# Mutating a nanobody against an Enterococcus DUF465 protein

The starting nanobody covered a mostly helical surface of the Enterococcus DUF465 domain-containing protein, where small hydrophobic patches lay among many charged side chains. All structures and binding effects here were computed, and none were measured.

Target: MTTEFEVKMKQLHDKYGNLTLEERKAMRECLRKRYPLTFRRTESLKHDIVRLEAKRTQLELDGKHETDLSEVEKKVLEKKEAFLKLLVEVKKKEERR

Starting nanobody: QVQLQESGGGLVQAGSSLRLACAATGSISDIILMGWYRQAPGKQRGMVAIINFDGVGFYADSVKGRFTISRDNAKNTVYLQMNSLKPEDTATYYCHAGDPFIPIPSAKRDYYWGQGTQVTVSS

Here is the predicted structure of the unmutated complex.
């Protein structure tokens, strides 16, 4: 059974596209070398997403607090959208070079 | 598909140390998050420690200062060094791994679990 969170997550990636694993590795190196401010922002977003996913996982394992789970899931989606938008913007800049 | 294999569990005296290892195989280049959860009889499975690809760890309060998570990205293996073990640490320890940044074609968020390794700490 697919949850609402999973549907919204898929829609998010459909909207902003997907990078292959190799493309993500290349993008991280590009950010580190060429876009240092964006690199710090994307790494901070990754950190936040990992922490929030751990909290989300714990809430699911505990099996309750539907409002708390929904709040965490909203934050995960927001942080992932911010992360994906930054990747798309850098990709567009690199393509114009 | 990722497979996770835990090792290093056992029976030890309180105050002892153990080192758990979890080796990931399969589509291992996709693994960004690795970590350890534990479940004692009659309790919920709970987070012990997680580590991102960059080596930054996050810990449950009950283990801070005693447990250290680390990873070897070349071997796709995560380690949990457990020092000053207490009877309360007795549990089955499960390796956990995934990539929260991959789209979710599967319903389970691209996360994987190991089969578990038993740690028993006697007083």
């Amino acid at each position: 059974m697919t949850t609402e969170f999973e549907v919204k997550m898929k829609q998010l990636h459909d909207k902003y596209g997907n990078l292959t694993l190799e493309e993500r590795k290349a993008m991280r190196e590009c950010l580190r070398k060429r876009y240092p401010l964006t690199f710090r922002r994307t790494e901070s977003l990754k950190h936040d997403i990992v922490r929030l996913e751990a909290k989300r996982t714990q809430l699911e394992l505990d099996g309750k607090h539907e409002t708390d789970l929904s709040e965490v899931e909203k934050k995960v989606l927001e942080k992932k959208e911010a992360f994906l938008k930054l990747l798309v913007e850098v990709k567009k800049k690199e393509e114009r070079r | 598909q990722v497979q996770l294999q835990e090792s290093g569990g056992g029976l030890v005296q309180a105050g002892s140390s153990l080192r758990l290892a979890c080796a990931a195989t399969g589509s291992i280049s996709d693994i960004i998050l690795m970590g350890w959860y534990r479940q004692a009889p009659g309790k919920q499975r709970g987070m012990v420690a997680i580590i991102n690809f960059d080596g930054v760890g996050f810990y449950a309060d009950s283990v801070k200062g005693r447990f250290t998570i680390s990873r070897d990205n070349a071997k796709n293996t995560v380690y949990l060094q457990m020092n000053s073990l207490k009877p309360e640490d007795t549990a089955t320890y499960y390796c956990h791994a995934g990539d929260p940044f991959i789209p979710i074609p599967s319903a389970k968020r691209d996360y994987y679990w190991g089969q578990g390794t038993q740690v028993t700490v006697s007083s």

Numbering runs sequentially along each chain, with no antibody scheme. Mutations are always in the binder, and each mutant was built on and compared with the baseline, the best design up to that point.

## P100D and R109D

Against the starting design, this mutant was predicted to bind worse. In CDR3, Pro100 had packed against target Ile49 and Glu53, while Arg109 had no consistent partner. The mutant could not be placed reliably, so repulsion between Asp100 and Glu53 is only a possible explanation.

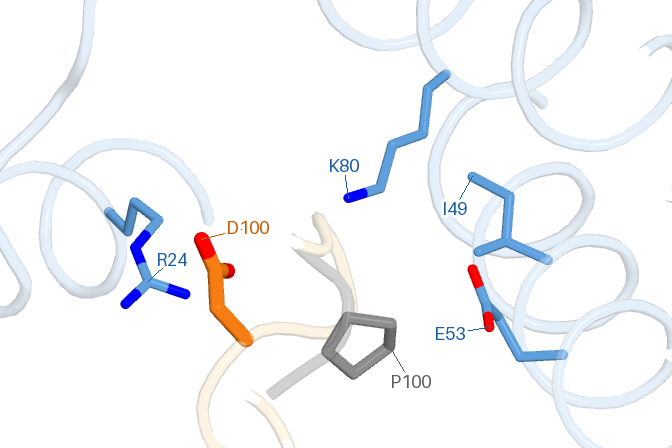
P100D overlaid on the earlier pose near target Arg24, Ile49, Glu53 and Lys80, with the old side chain gray, the new one orange and target residues blue. In every panel, a dashed line is a polar contact in that particular model; some don't hold up in repeat predictions, and the text doesn't count them.

## L33K

The L33K change was neutral for predicted binding. This CDR1 side chain moved from target Val50 to lie against Glu53, without forming a salt bridge. One packing contact apparently substituted for another.

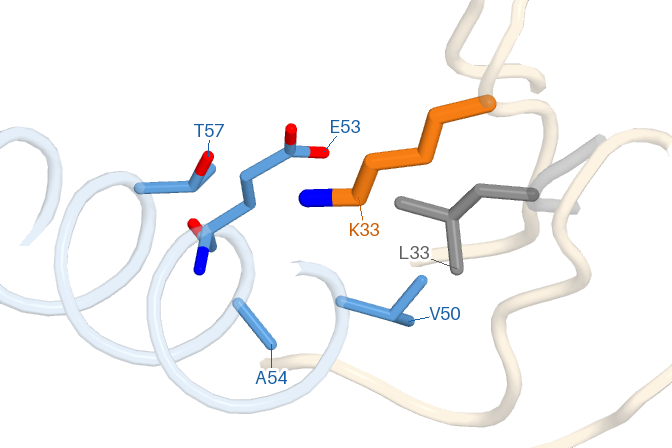
L33K beside target Val50, Glu53, Ala54 and Thr57.

## D54E and F101L

Under these mutations, predicted affinity barely moved. In CDR2, Glu54 kept the salt bridge to target Arg28 and added one to Lys46, though it remained near Glu43. In CDR3, Leu101 still packed against target Ile49 and Phe83 but exchanged Lys46 for Lys80.

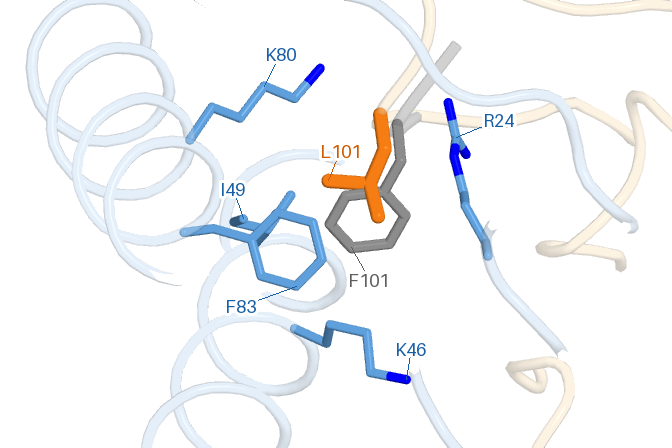
F101L among target Arg24, Lys46, Ile49, Lys80 and Phe83.

## I50M and Y111K

For this pair, the computed verdict was neutral. CDR2 position 50 only grazed target Val50 with either side chain. In CDR3, Lys111 traded the tyrosine's hydrogen bond and packing with target Glu53 for a salt bridge to Glu60, plausibly an even exchange.

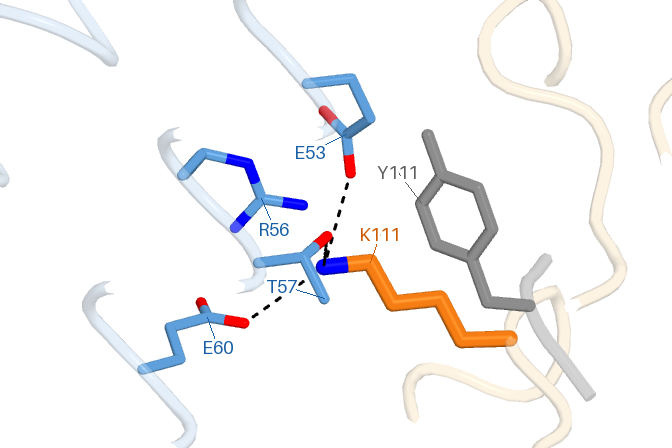
Y111K near target Glu53, Arg56, Thr57 and Glu60.

## D54E

With D54E alone, predicted binding improved, and this became the baseline. Asp54 had paired with target Arg28 while sitting near negatively charged Glu43. One methylene longer, Glu54 packed against Arg28, bridged to both Arg28 and Lys46, and avoided Glu43. Reach probably explains the gain, which F101L may have masked earlier.

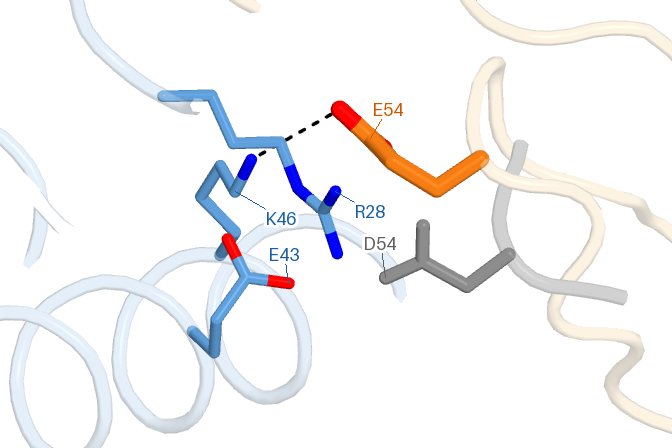
D54E with target Arg28, Glu43 and Lys46.

## V56F and P103S

This mutant was predicted to bind far better, and both mutations were carried forward. In CDR2, Val56 had hardly reached target His47, whereas the larger Phe56 packed against His47 and Val50. In CDR3, Pro103 had rested on target His13. Ser103 made backbone hydrogen bonds with His13 and Asn18, plus a hydrogen bond to Arg24.

Serine offers a hydroxyl and a backbone NH that proline lacks, so either mutation could have contributed. The gain came despite Glu54 losing its Arg28 bridge.

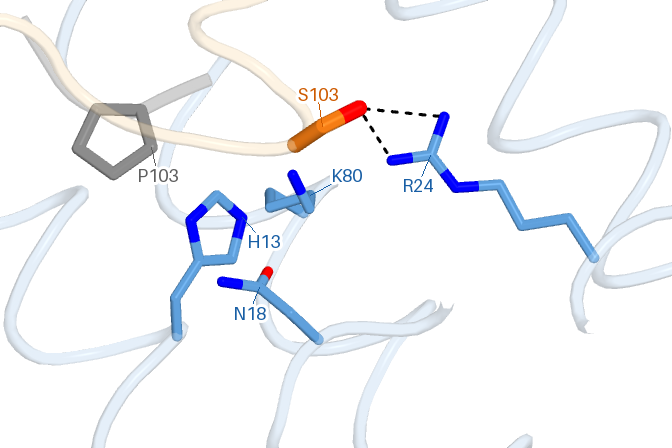
P103S near target His13, Asn18, Arg24 and Lys80, with the old binder overlaid on the new pose.

## F58D and S103F

These changes were neutral for predicted binding. In CDR2, Asp58 gave up the phenylalanine's packing against target Arg51 and Ala54. Phe103 replaced the serine's contacts with packing against target Arg24, Lys46 and Phe83 and a backbone hydrogen bond to Arg24. Gains and losses may have cancelled.

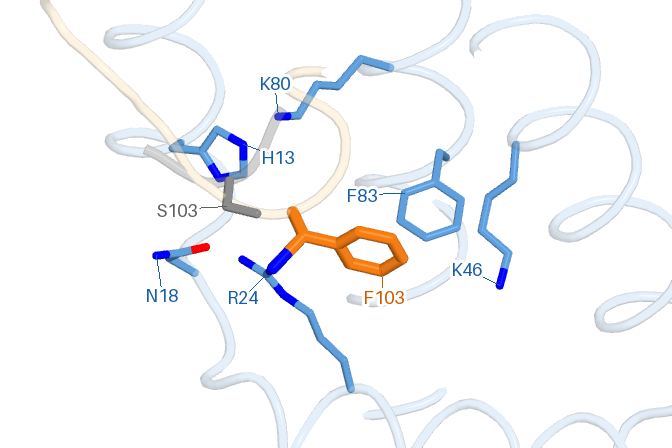
S103F among target His13, Asn18, Arg24, Lys46, Lys80 and Phe83.

## I50L, F53Y, F101I and I102L

Under this set, modelled affinity stayed about level. In CDR2, Leu50 kept target Ala54 but lost Val50, and Tyr53 added a hydrogen bond to Lys25. In CDR3, two loosely engaged positions found partners: Ile101 met target Ile49, and Leu102 met Arg24 and Phe83. Binder Asn52 and Phe56 also left Val50, perhaps offsetting those gains.

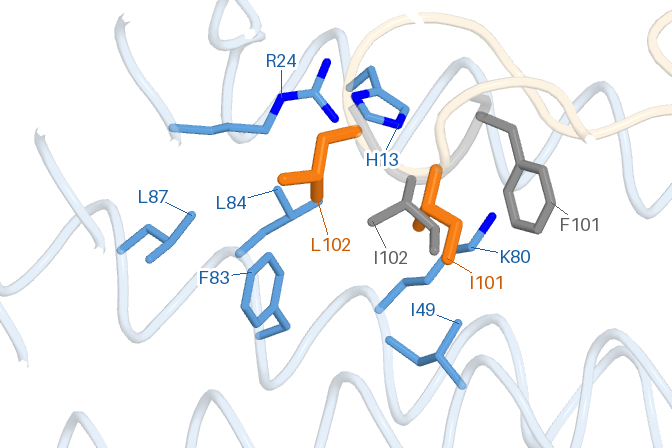
F101I and I102L near target His13, Arg24, Ile49, Lys80 and Phe83, with the old binder overlaid on the new pose.

## F56A, S103P, P105Y and A107P

Here the computed verdict was strongly unfavorable. Ala56 lost the ring's contacts with target His47 and Val50, and Pro103 lost the serine's hydrogen bonds. Tyr105 only brushed target Asn18, where proline had packed against Lys10 and His13, and Pro107 found no stable partner. The pose shifted, plausibly because both loops lost anchors together.

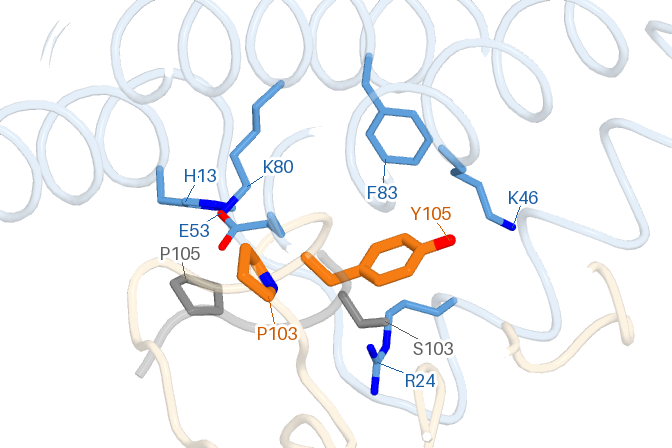
S103P and P105Y near target His13, Arg24, Lys46, Glu53, Lys80 and Phe83, with the old binder overlaid on the new pose.

## F58L and I104Q

Predicted binding improved, making this mutant the baseline. Leu58 kept target Arg51 and packed against Val50 instead of Ala54, a reasonable match for an aliphatic side chain. CDR3 position 104 remained peripheral. Elsewhere, binder Arg109 gained a salt bridge to target Glu53, while Tyr111 lost its hydrogen bond to Arg56. Neither mutation was tested alone.

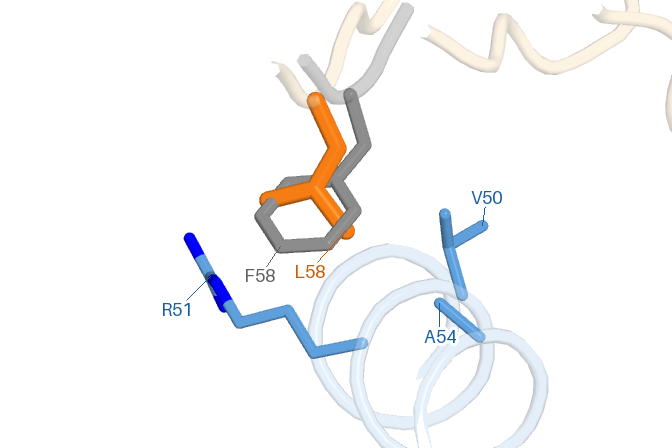
F58L beside target Val50, Arg51 and Ala54.

## L33W and Y111W

Compared with the baseline, this mutant was predicted to bind far worse. Trp33 still packed against target Val50, but binder Asn52 and Phe56 no longer did, and Ile50 left Ala54. Trp111 lost the tyrosine's hydrogen bond to target Glu53. The bulky indole at 33 may have crowded CDR2, though either mutation could be responsible.

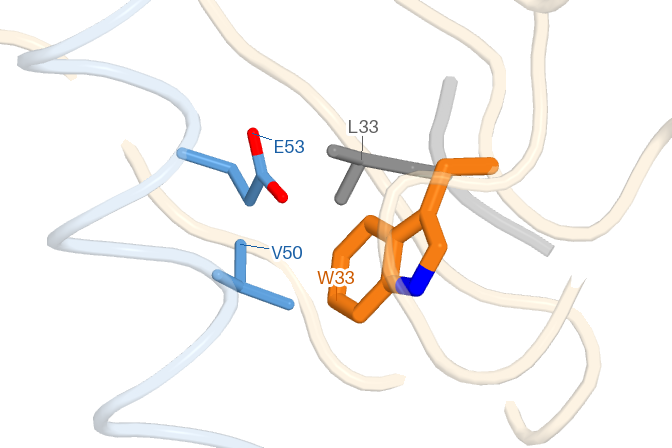
L33W next to target Val50 and Glu53.

## D99Q, P100H, F101D and R109E

These CDR3 changes helped predicted binding, and all were carried forward. Gln99 lost the aspartate's salt bridge to target Arg24, but Asp101 took it over and packed against Ile49, giving up the phenylalanine's contacts with His13 and Lys80. Binder Glu54 also bridged to Arg24.

His100 lost the proline's packing against target Glu53. Glu109 lost the arginine's bridges to Glu53 and Glu60, along with its like-charge approach to Arg56. Better charge pairing around Arg24 may have outweighed the losses.

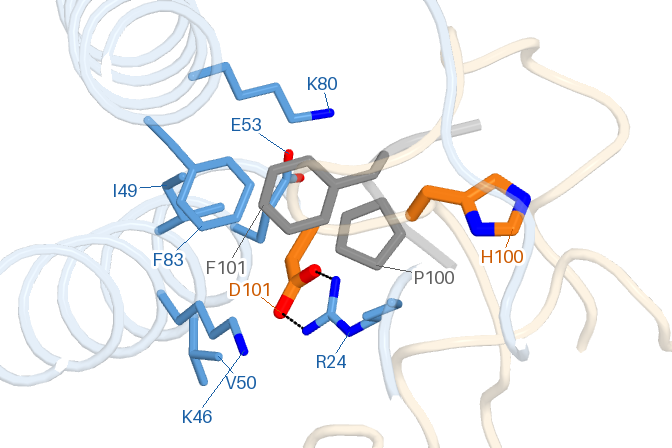
F101D and P100H among target Arg24, Lys46, Ile49, Val50, Glu53, Lys80 and Phe83.

## F56G, I102S, K108N and Y111D

Under these mutations, predicted affinity fell sharply. Phe56 had covered target His47 and Val50, and Ile102 had nestled among Lys46, Ile49, Lys80 and Phe83. Lys108 had held target Met1 and Glu6, while Tyr111 had hydrogen bonded to Glu53 and Arg56. No reliable pose emerged, but shrinking all these side chains probably removed too much interface.

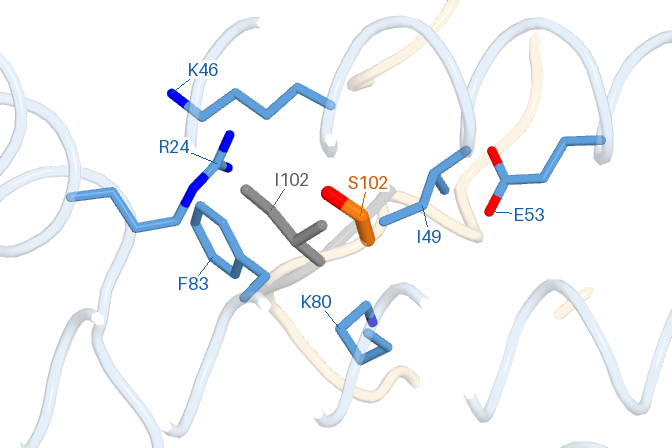
I102S with target Arg24, Lys46, Ile49, Glu53, Lys80 and Phe83.

## K108R

For K108R, the computed verdict was neutral. Arg108 left the target's N-terminal Met1 and Glu6 for a salt bridge to Glu60, where nearby Arg56 and Lys64 may have offset the attraction.

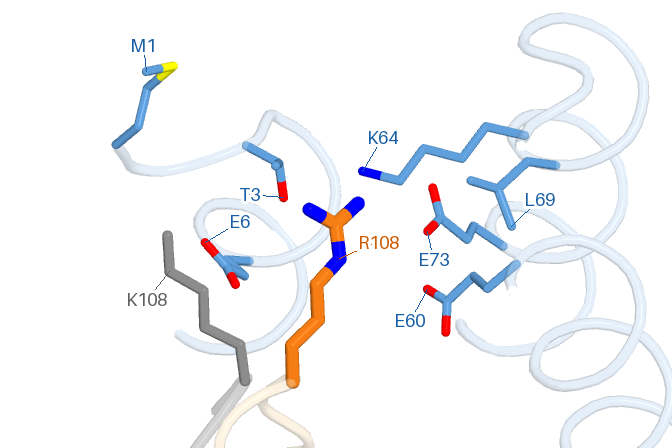
K108R with target Met1, Glu6, Glu60 and Lys64 among the surrounding residues.

## F56G, G98R, D101Y and Y111H

Predicted binding deteriorated greatly, and the pose shifted. In CDR3, Arg98 formed new salt bridges to target Glu53 and Glu60, and His111 bonded to Glu60 instead of Glu53 and Arg56. However, Gly56 and Tyr101 had no stable contacts, and binder Ile102 left target Ile49 and Phe83. The new charge pairs apparently could not replace the lost packing and Arg24 bridge.

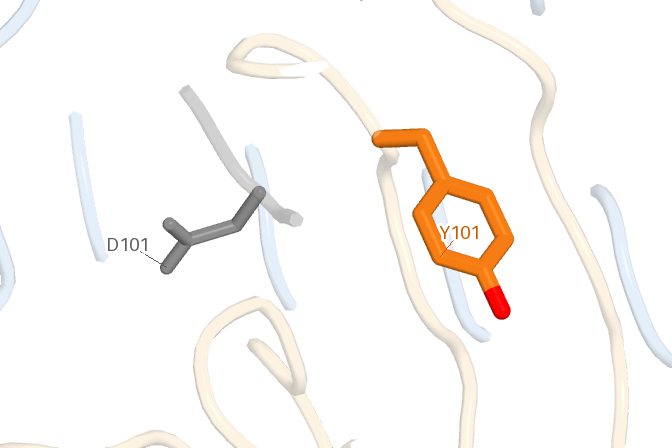
D101Y with the old binder overlaid on the new pose and no target residue close enough to draw.

## I50L

On its own, I50L was predicted to bind about as well as the baseline. Leu50 kept target Ala54 but lost Val50, and binder Ser103 lost its hydrogen bond to Arg24. The contacts do not explain why those losses were tolerated.

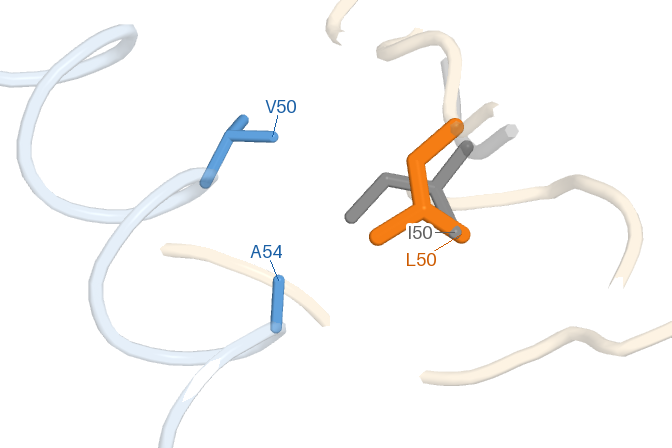
I50L beside target Val50 and Ala54.

## What this target wants from a binder

The best design carried D54E, V56F, F58L, D99Q, P100H, F101D, P103S, I104Q and R109E. It was predicted to bind far better than the start, with a confidently modelled interface.

Final nanobody: QVQLQESGGGLVQAGSSLRLACAATGSISDIILMGWYRQAPGKQRGMVAIINFEGFGLYADSVKGRFTISRDNAKNTVYLQMNSLKPEDTATYYCHAGQHDISQPSAKEDYYWGQGTQVTVSS

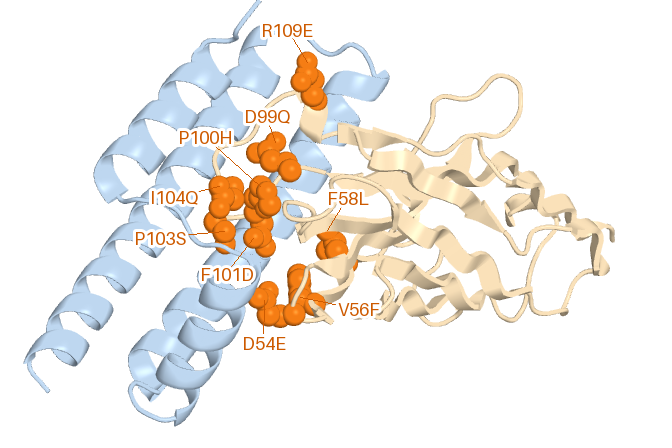
The final complex, with the target pale blue, the binder pale orange and mutated side chains as orange spheres.

The predictions favor hydrophobic cover around target Val50, supplied by binder Leu33, Ile50, Phe56 and Leu58, with Ile102 against target Ile49 and Phe83. Framework Tyr37, Arg45 and Trp113 packed against target Leu61, but were never varied.

They also favor acids that reach target Arg24 and Lys46. Binder Glu54 was the only improvement isolated as a single mutation, and Asp101 joined it at Arg24. Hydrogen bonds came from binder Ser103 and Gln104 to target Leu19, and from Tyr111 to Glu53 and Arg56, although phenylalanine at 103 and lysine at 111 were tolerated in combinations.

The predictions argue against shrinking Phe56 to alanine or glycine: every such mutant fared far worse, though each carried other mutations. Tryptophans at 33 and 111 together, and aspartates at 100 and 109 together, were also disfavored. No mutant whose new residue paired with target Glu60 improved predicted binding.